Side-chain replacements in an antibody Fv against UPF0251 protein ENK33_07675

The starting design was an antibody Fv modelled against a largely helical face of ENK33_07675, a UPF0251 protein from a Desulfobacterales bacterium. The target sequence may represent a single domain. All structures and binding outcomes here were computed, and none was measured. Residues are numbered sequentially along each chain, without an antibody numbering scheme.

Target: MPRPKKQRHCECRMSGKAFKPTGVPMGRLNQIPMGRDELETLRLCDLEALTQEEAGYRMKISRGTVQRLLKSARAKSAKALSQGAAIIFTDP

Starting design: VH: QVQLQQSGGGSVKPGGSLKLSCSASGFTVSSYSMSWVRQTPEKRLEWVASMTRIGNAVYPDTVKGRFTISRDTVKNIVYLQMSSLRSEDTAMYYCVRDDLKWDYWGQGTTVTVSS VL: DVLLTQTPLSLPVSLGEQASISCRSSQSMPEELAKSLLEWYLQKPGQSPKLLIYKATNRFSGVPDRFSGSGSGTDFTLKISRVEAEDLGIYYCFQFGRDLDTFGGGTKLEIK

In CDR-H2, heavy Ile54 lay against the target's Arg36, Asp37 and Glu40, while heavy Arg53 formed a salt bridge with Glu40 close to the like charge of Arg43. Heavy Leu100, in CDR-H3, reached the target's Glu48 and Arg58. Light Leu33, Leu37 and Arg98 gathered around the target's Tyr57, and light Gly97 and Asp101 held its Lys60.

The first candidate combined heavy G55E with light M29L, which was predicted to hurt binding badly. Heavy Gly55, in CDR-H2, had made no steady contact, and light Met29, in CDR-L1, had only grazed the target's Tyr57. The variant could not be placed on the target with confidence, and the sparse original contacts did not reveal which replacement was responsible.

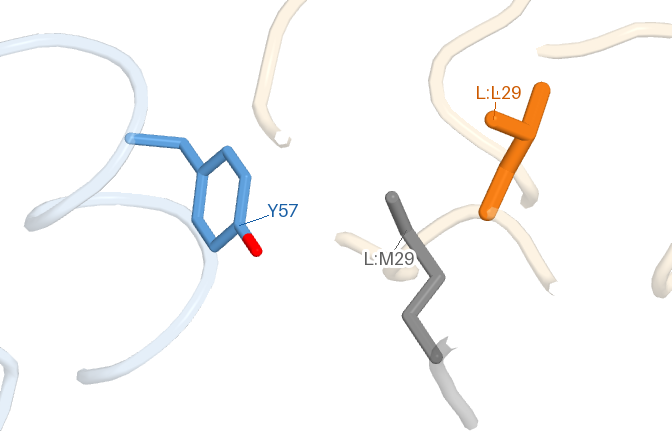
Light M29L beside the target's Tyr57, laid onto the earlier pose, with the old side chain gray, the new one orange and target residues blue. Only one of the repeated predictions is pictured each time, with dashes for its possible hydrogen bonds; the discussion ignores those that don't recur across predictions.

Following light L37W and light R98Y, the modelled complex was far less stable. Leu37, in CDR-L1, had rested on the target's Tyr57. Arg98, in CDR-L3, had touched the same ring, formed a salt bridge with Glu53 and hydrogen-bonded to the backbone of Ile61. No reliable pose emerged. Two aromatic rings may have crowded the site, and a positive charge was gone, but these effects could not be separated.

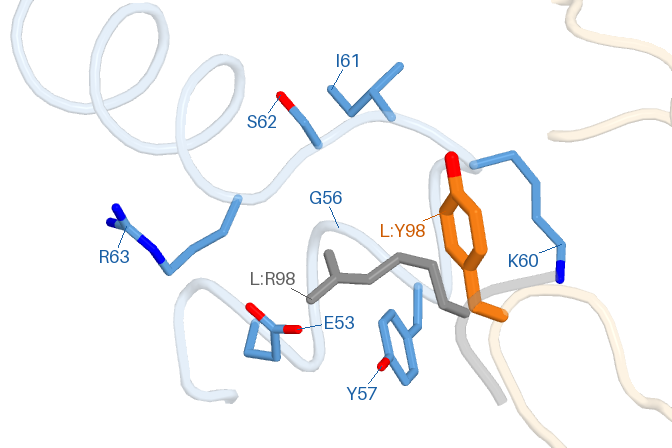
Light R98Y among the target's Glu53, Tyr57 and Ile61.

Next came heavy L100E, which severely impaired predicted binding. The leucine had packed against the target's Glu48 and Arg58, with a backbone hydrogen bond to the latter. With glutamate, the binder found no convincing position. Although Arg58 offered an opposite charge, a carboxylate beside Glu48 was probably a poor substitute for a nonpolar side chain covering these residues.

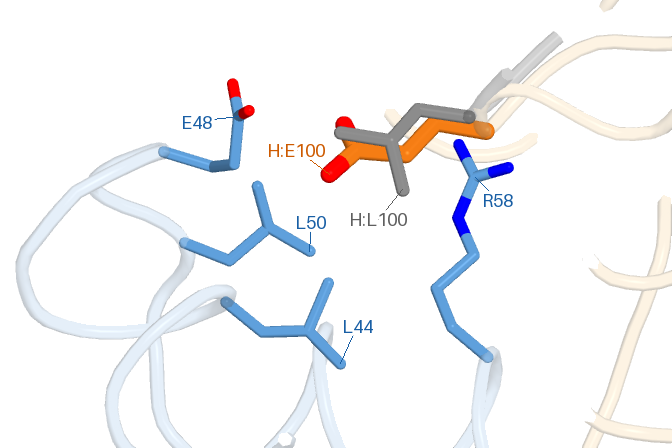
Heavy L100E laid onto the earlier pose, near the target's Glu48, Leu50 and Arg58.

Introducing light R98Y by itself sharply lowered the expected affinity and left the pose uncertain. This replacement was therefore enough to cause a large predicted loss without L37W. Tyrosine could in principle lie against the target's Tyr57, but it could not form arginine's salt bridge to Glu53 and might not reach the Ile61 backbone. The starting sequence remained the best design so far.

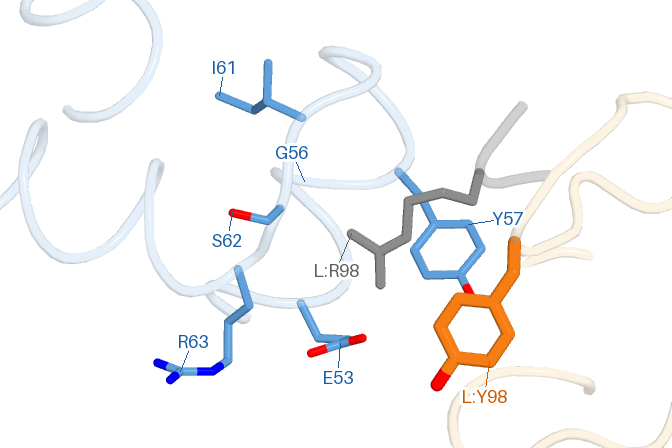
Light R98Y laid onto the earlier pose, with the target's Glu53, Tyr57 and Ile61.

When heavy S33D and heavy G55E went into the binder, predicted affinity rose. Neither original residue had made steady contact. Asp33, in CDR-H1, now formed a salt bridge with the target's Arg43, despite lying near Glu40, and Glu55 packed against Arg36 and formed a salt bridge with it. Heavy Ile54 gained a backbone hydrogen bond to Arg36, while heavy Arg53 lost its hold on Glu40. Pairing the target's arginines with acids seemed to outweigh that loss, although neither replacement was tested alone. Both were carried forward in the new best design so far.

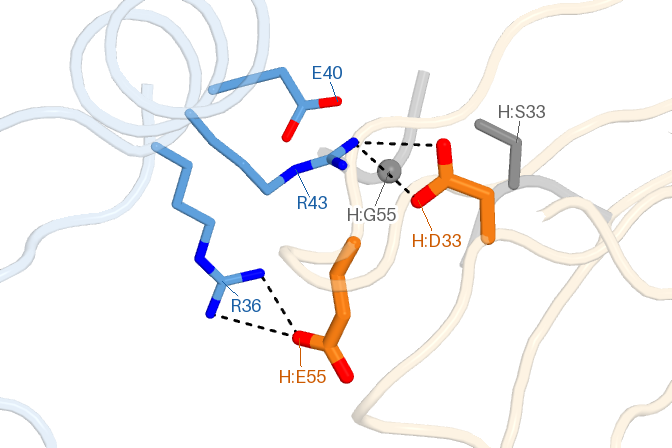
Heavy S33D and G55E with the target's Arg36, Glu40 and Arg43.

Light L33M was evaluated on that background and hurt predicted binding. In this CDR-L1 position, methionine touched the same target residues as leucine: Glu53, Glu54 and Tyr57. The visible losses lay elsewhere, in the hydrogen bond from heavy Ile54 to Arg36 and the packing of heavy Glu55 on Arg36 and heavy Leu100 on Leu50. The local contacts did not explain the result, and leucine stayed.

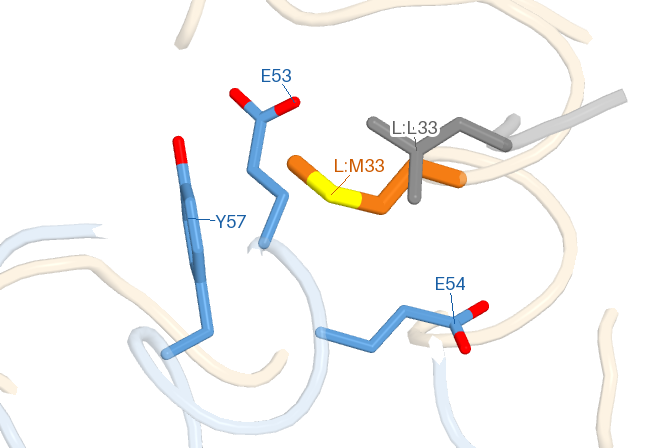
Light L33M against the target's Glu53, Glu54 and Tyr57.

Following heavy N56Y, the complex was predicted to be more stable. The CDR-H2 asparagine had only brushed the target's Arg36, Asp37, Glu40 and Pro92. Tyrosine packed against Asp37, Glu40 and Met59 and hydrogen-bonded to the Met59 backbone. Heavy Thr52 also gained a hydrogen bond to Glu40, although heavy Leu100 lost contact with Leu50. A long ring with a polar tip appeared to fill the space between these parts of the target, and this candidate became the best design so far.

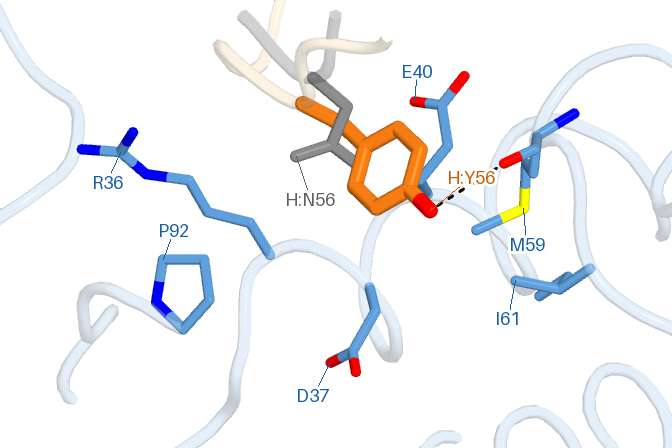
Heavy N56Y with the target's Asp37, Glu40 and Met59.

The next candidate paired heavy D33N with light L33M, and it greatly impaired modelled binding. No dependable pose was found. Asparagine lacked the charge behind the salt bridge from heavy Asp33 to the target's Arg43, while methionine again displaced the leucine beside Tyr57. L33M alone had done less harm on an earlier background, which suggested that the acid mattered, without isolating its contribution.

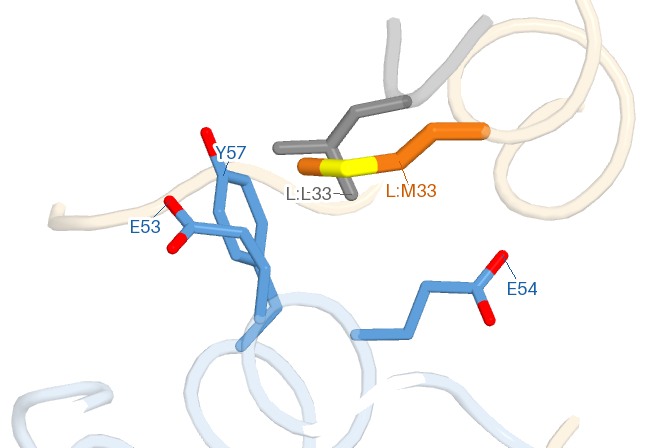
Light L33M beside the target's Glu53, Glu54 and Tyr57.

Introducing light F96V and light L100S, both in CDR-L3, raised the computed affinity. Phe96 had packed on the target's Arg58, whereas valine touched both Tyr57 and Arg58. Light Leu100 had made no steady contact, and serine only skimmed Lys60. Heavy Leu100 regained Leu50 but lost its backbone hydrogen bond to Arg58, and light Leu37 added contact with Glu54. Smaller side chains may have let the loops settle more closely, though the credit belonged to the pair. Both entered the best design so far.

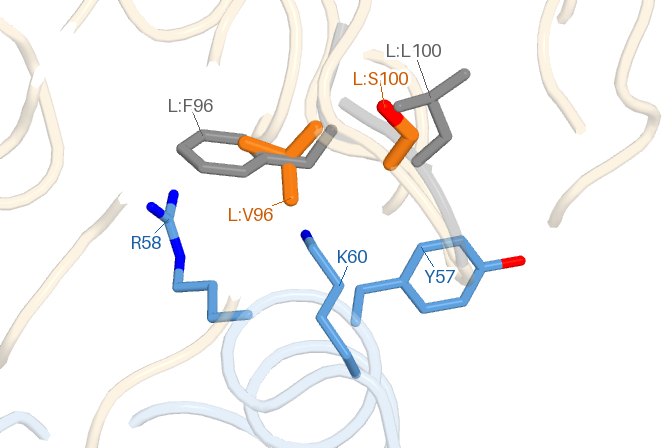
Light F96V and L100S near the target's Tyr57, Arg58 and Lys60.

When light M29L was put in alone, predicted affinity fell steeply. Met29 by now packed on the target's Tyr57, but leucine made no steady contact and the pose shifted. Heavy Glu55 lost contact with Arg13, heavy Leu100 left Leu50, and heavy Asp33 moved away from Glu40. Methionine's longer, unbranched chain may have been needed to reach the ring or support the loop. This also made M29L a plausible cause of the first candidate's result.

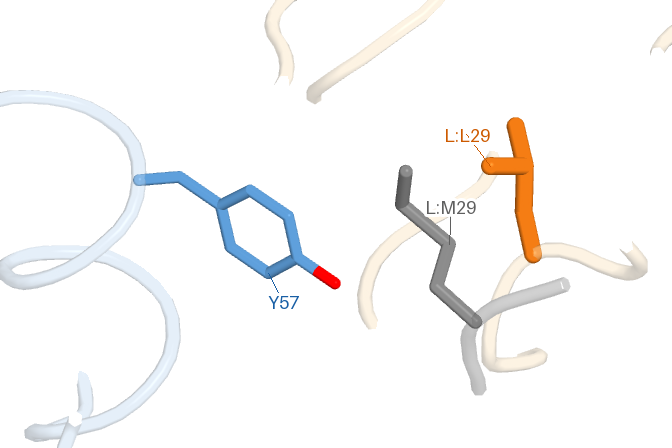
Light M29L and the target's Tyr57.

Light V96A was then evaluated, and it was predicted to hurt binding. Alanine kept valine's contact with the target's Tyr57 but not with Arg58, and light Leu37 lost Glu54. A new salt bridge from heavy Arg53 to Glu48 and the restored hydrogen bond from heavy Leu100 to Arg58 apparently did not compensate. Of the three residues tried here, only the mid-sized valine touched both Tyr57 and Arg58, so smaller was not simply better.

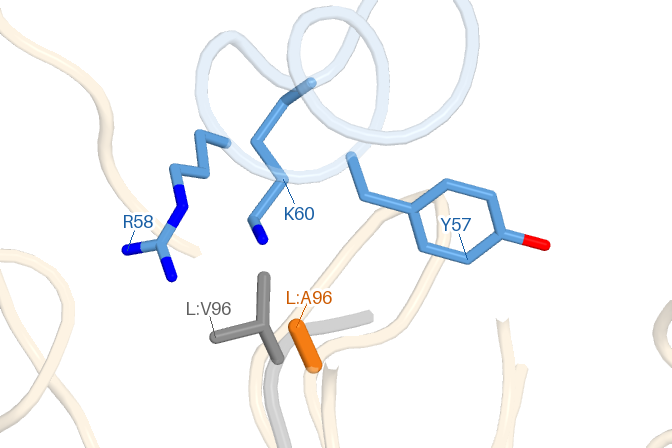
Light V96A with the target's Tyr57, Arg58 and Lys60.

Following heavy S30Y and light M29L, the computed complex was much less stable. Neither serine nor tyrosine at heavy position 30, in CDR-H1, made steady contact. Light Leu29 again missed the target's Tyr57. Light Pro30 moved against that ring, but light Leu33 lost Glu53 and Glu54, and heavy Leu100 lost Leu50. The result resembled M29L alone, with no sign of rescue by the tyrosine.

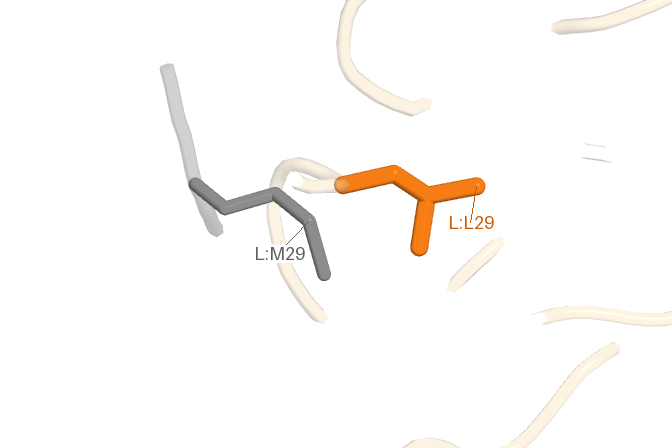
Light M29L, with the earlier binder laid onto the new pose and no target residue close enough to draw.

Another candidate joined heavy L100Y to light M29L, which strongly impaired expected binding. Heavy Leu100 had been nestled against the target's Glu48, Leu50 and Arg58, and light Met29 against Tyr57, but the variant had no trustworthy pose. Tyrosine may have been too bulky. Since M29L alone already caused a large predicted loss, however, this candidate said little about L100Y.

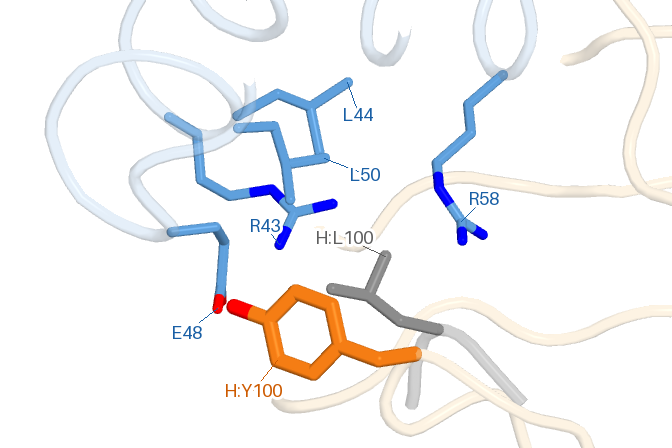
Heavy L100Y laid onto the earlier pose, among the target's Glu48, Leu50 and Arg58.

Introducing heavy Y56L and light L33F lowered the modelled affinity. Heavy Leu56 still touched the target's Asp37 and Glu40 and added Arg36 and Pro92, but lost tyrosine's packing and hydrogen bond with Met59. Heavy Thr52 lost its hydrogen bond to Glu40, heavy Val58 left Met59, and heavy Glu55 left Arg13. Light Phe33 kept leucine's partners, Glu53, Glu54 and Tyr57. The contacts pointed toward the missing tyrosine, though phenylalanine could also have contributed.

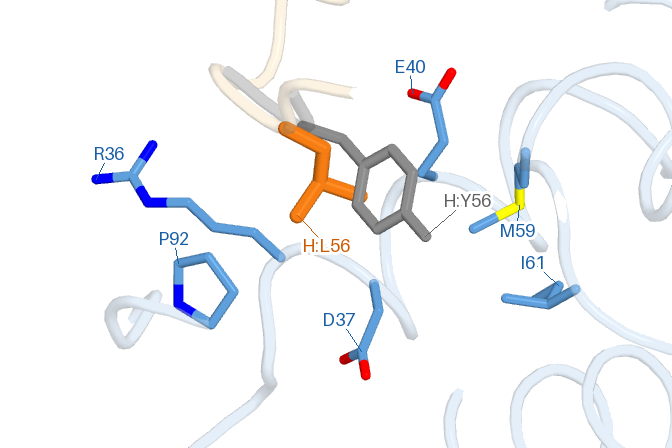
Heavy Y56L near the target's Arg36, Asp37, Glu40, Met59 and Pro92.

When heavy I54L and light G97S were put in, predicted affinity roughly held. Ile54 had packed on the target's Arg36, Leu39 and Glu40, whereas leucine lay against Leu39 and Arg43. Ser97 kept glycine's hydrogen bond to Lys60, plausibly because that bond used the backbone. The pair was tolerated but offered no clear gain and was not carried forward.

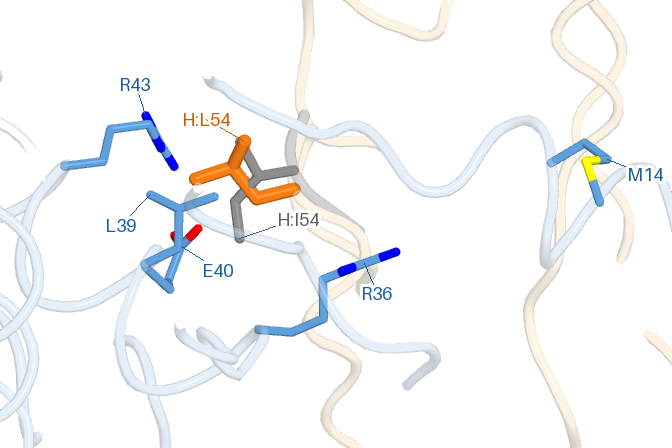
Heavy I54L with the target's Arg36, Leu39, Glu40 and Arg43.

The best design overall was the ninth candidate, carrying heavy S33D, G55E and N56Y with light F96V and L100S. It was predicted to bind far better than the starting design, and its interface was modelled with confidence.

Final design: VH: QVQLQQSGGGSVKPGGSLKLSCSASGFTVSSYDMSWVRQTPEKRLEWVASMTRIEYAVYPDTVKGRFTISRDTVKNIVYLQMSSLRSEDTAMYYCVRDDLKWDYWGQGTTVTVSS VL: DVLLTQTPLSLPVSLGEQASISCRSSQSMPEELAKSLLEWYLQKPGQSPKLLIYKATNRFSGVPDRFSGSGSGTDFTLKISRVEAEDLGIYYCFQVGRDSDTFGGGTKLEIK

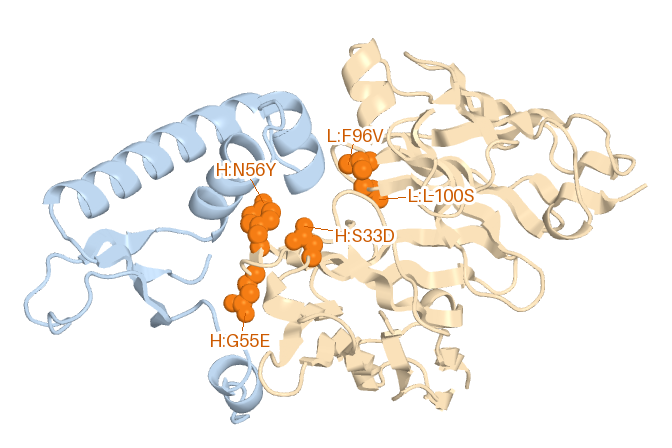
The final complex, with the target pale blue, the binder pale orange and the side chains that differ from the start as orange spheres.

On the heavy chain, the predictions favored acids at positions 33 and 55, taken together, facing the target's Arg43 and Arg36. They favored tyrosine at 56 to span Asp37, Glu40 and Met59, and leucine at 100 against Glu48, Leu50 and Arg58. Heavy 54 appeared to accept either isoleucine or leucine. On the light chain, they favored enclosing the target's Tyr57 with Met29, Leu33, Leu37 and a mid-sized valine at 96, the last introduced alongside Ser100. Light Arg98 supplied a long, positive side chain for Glu53 and the Ile61 backbone, while light Asp101 and the backbone at 97 held Lys60 without being tested for their importance. The predictions argued most strongly against leucine at light 29, tyrosine at light 98 and glutamate at heavy 100, and less strongly against methionine at light 33 and alanine at light 96. Around Tyr57, even conservative nonpolar replacements carried a predicted cost.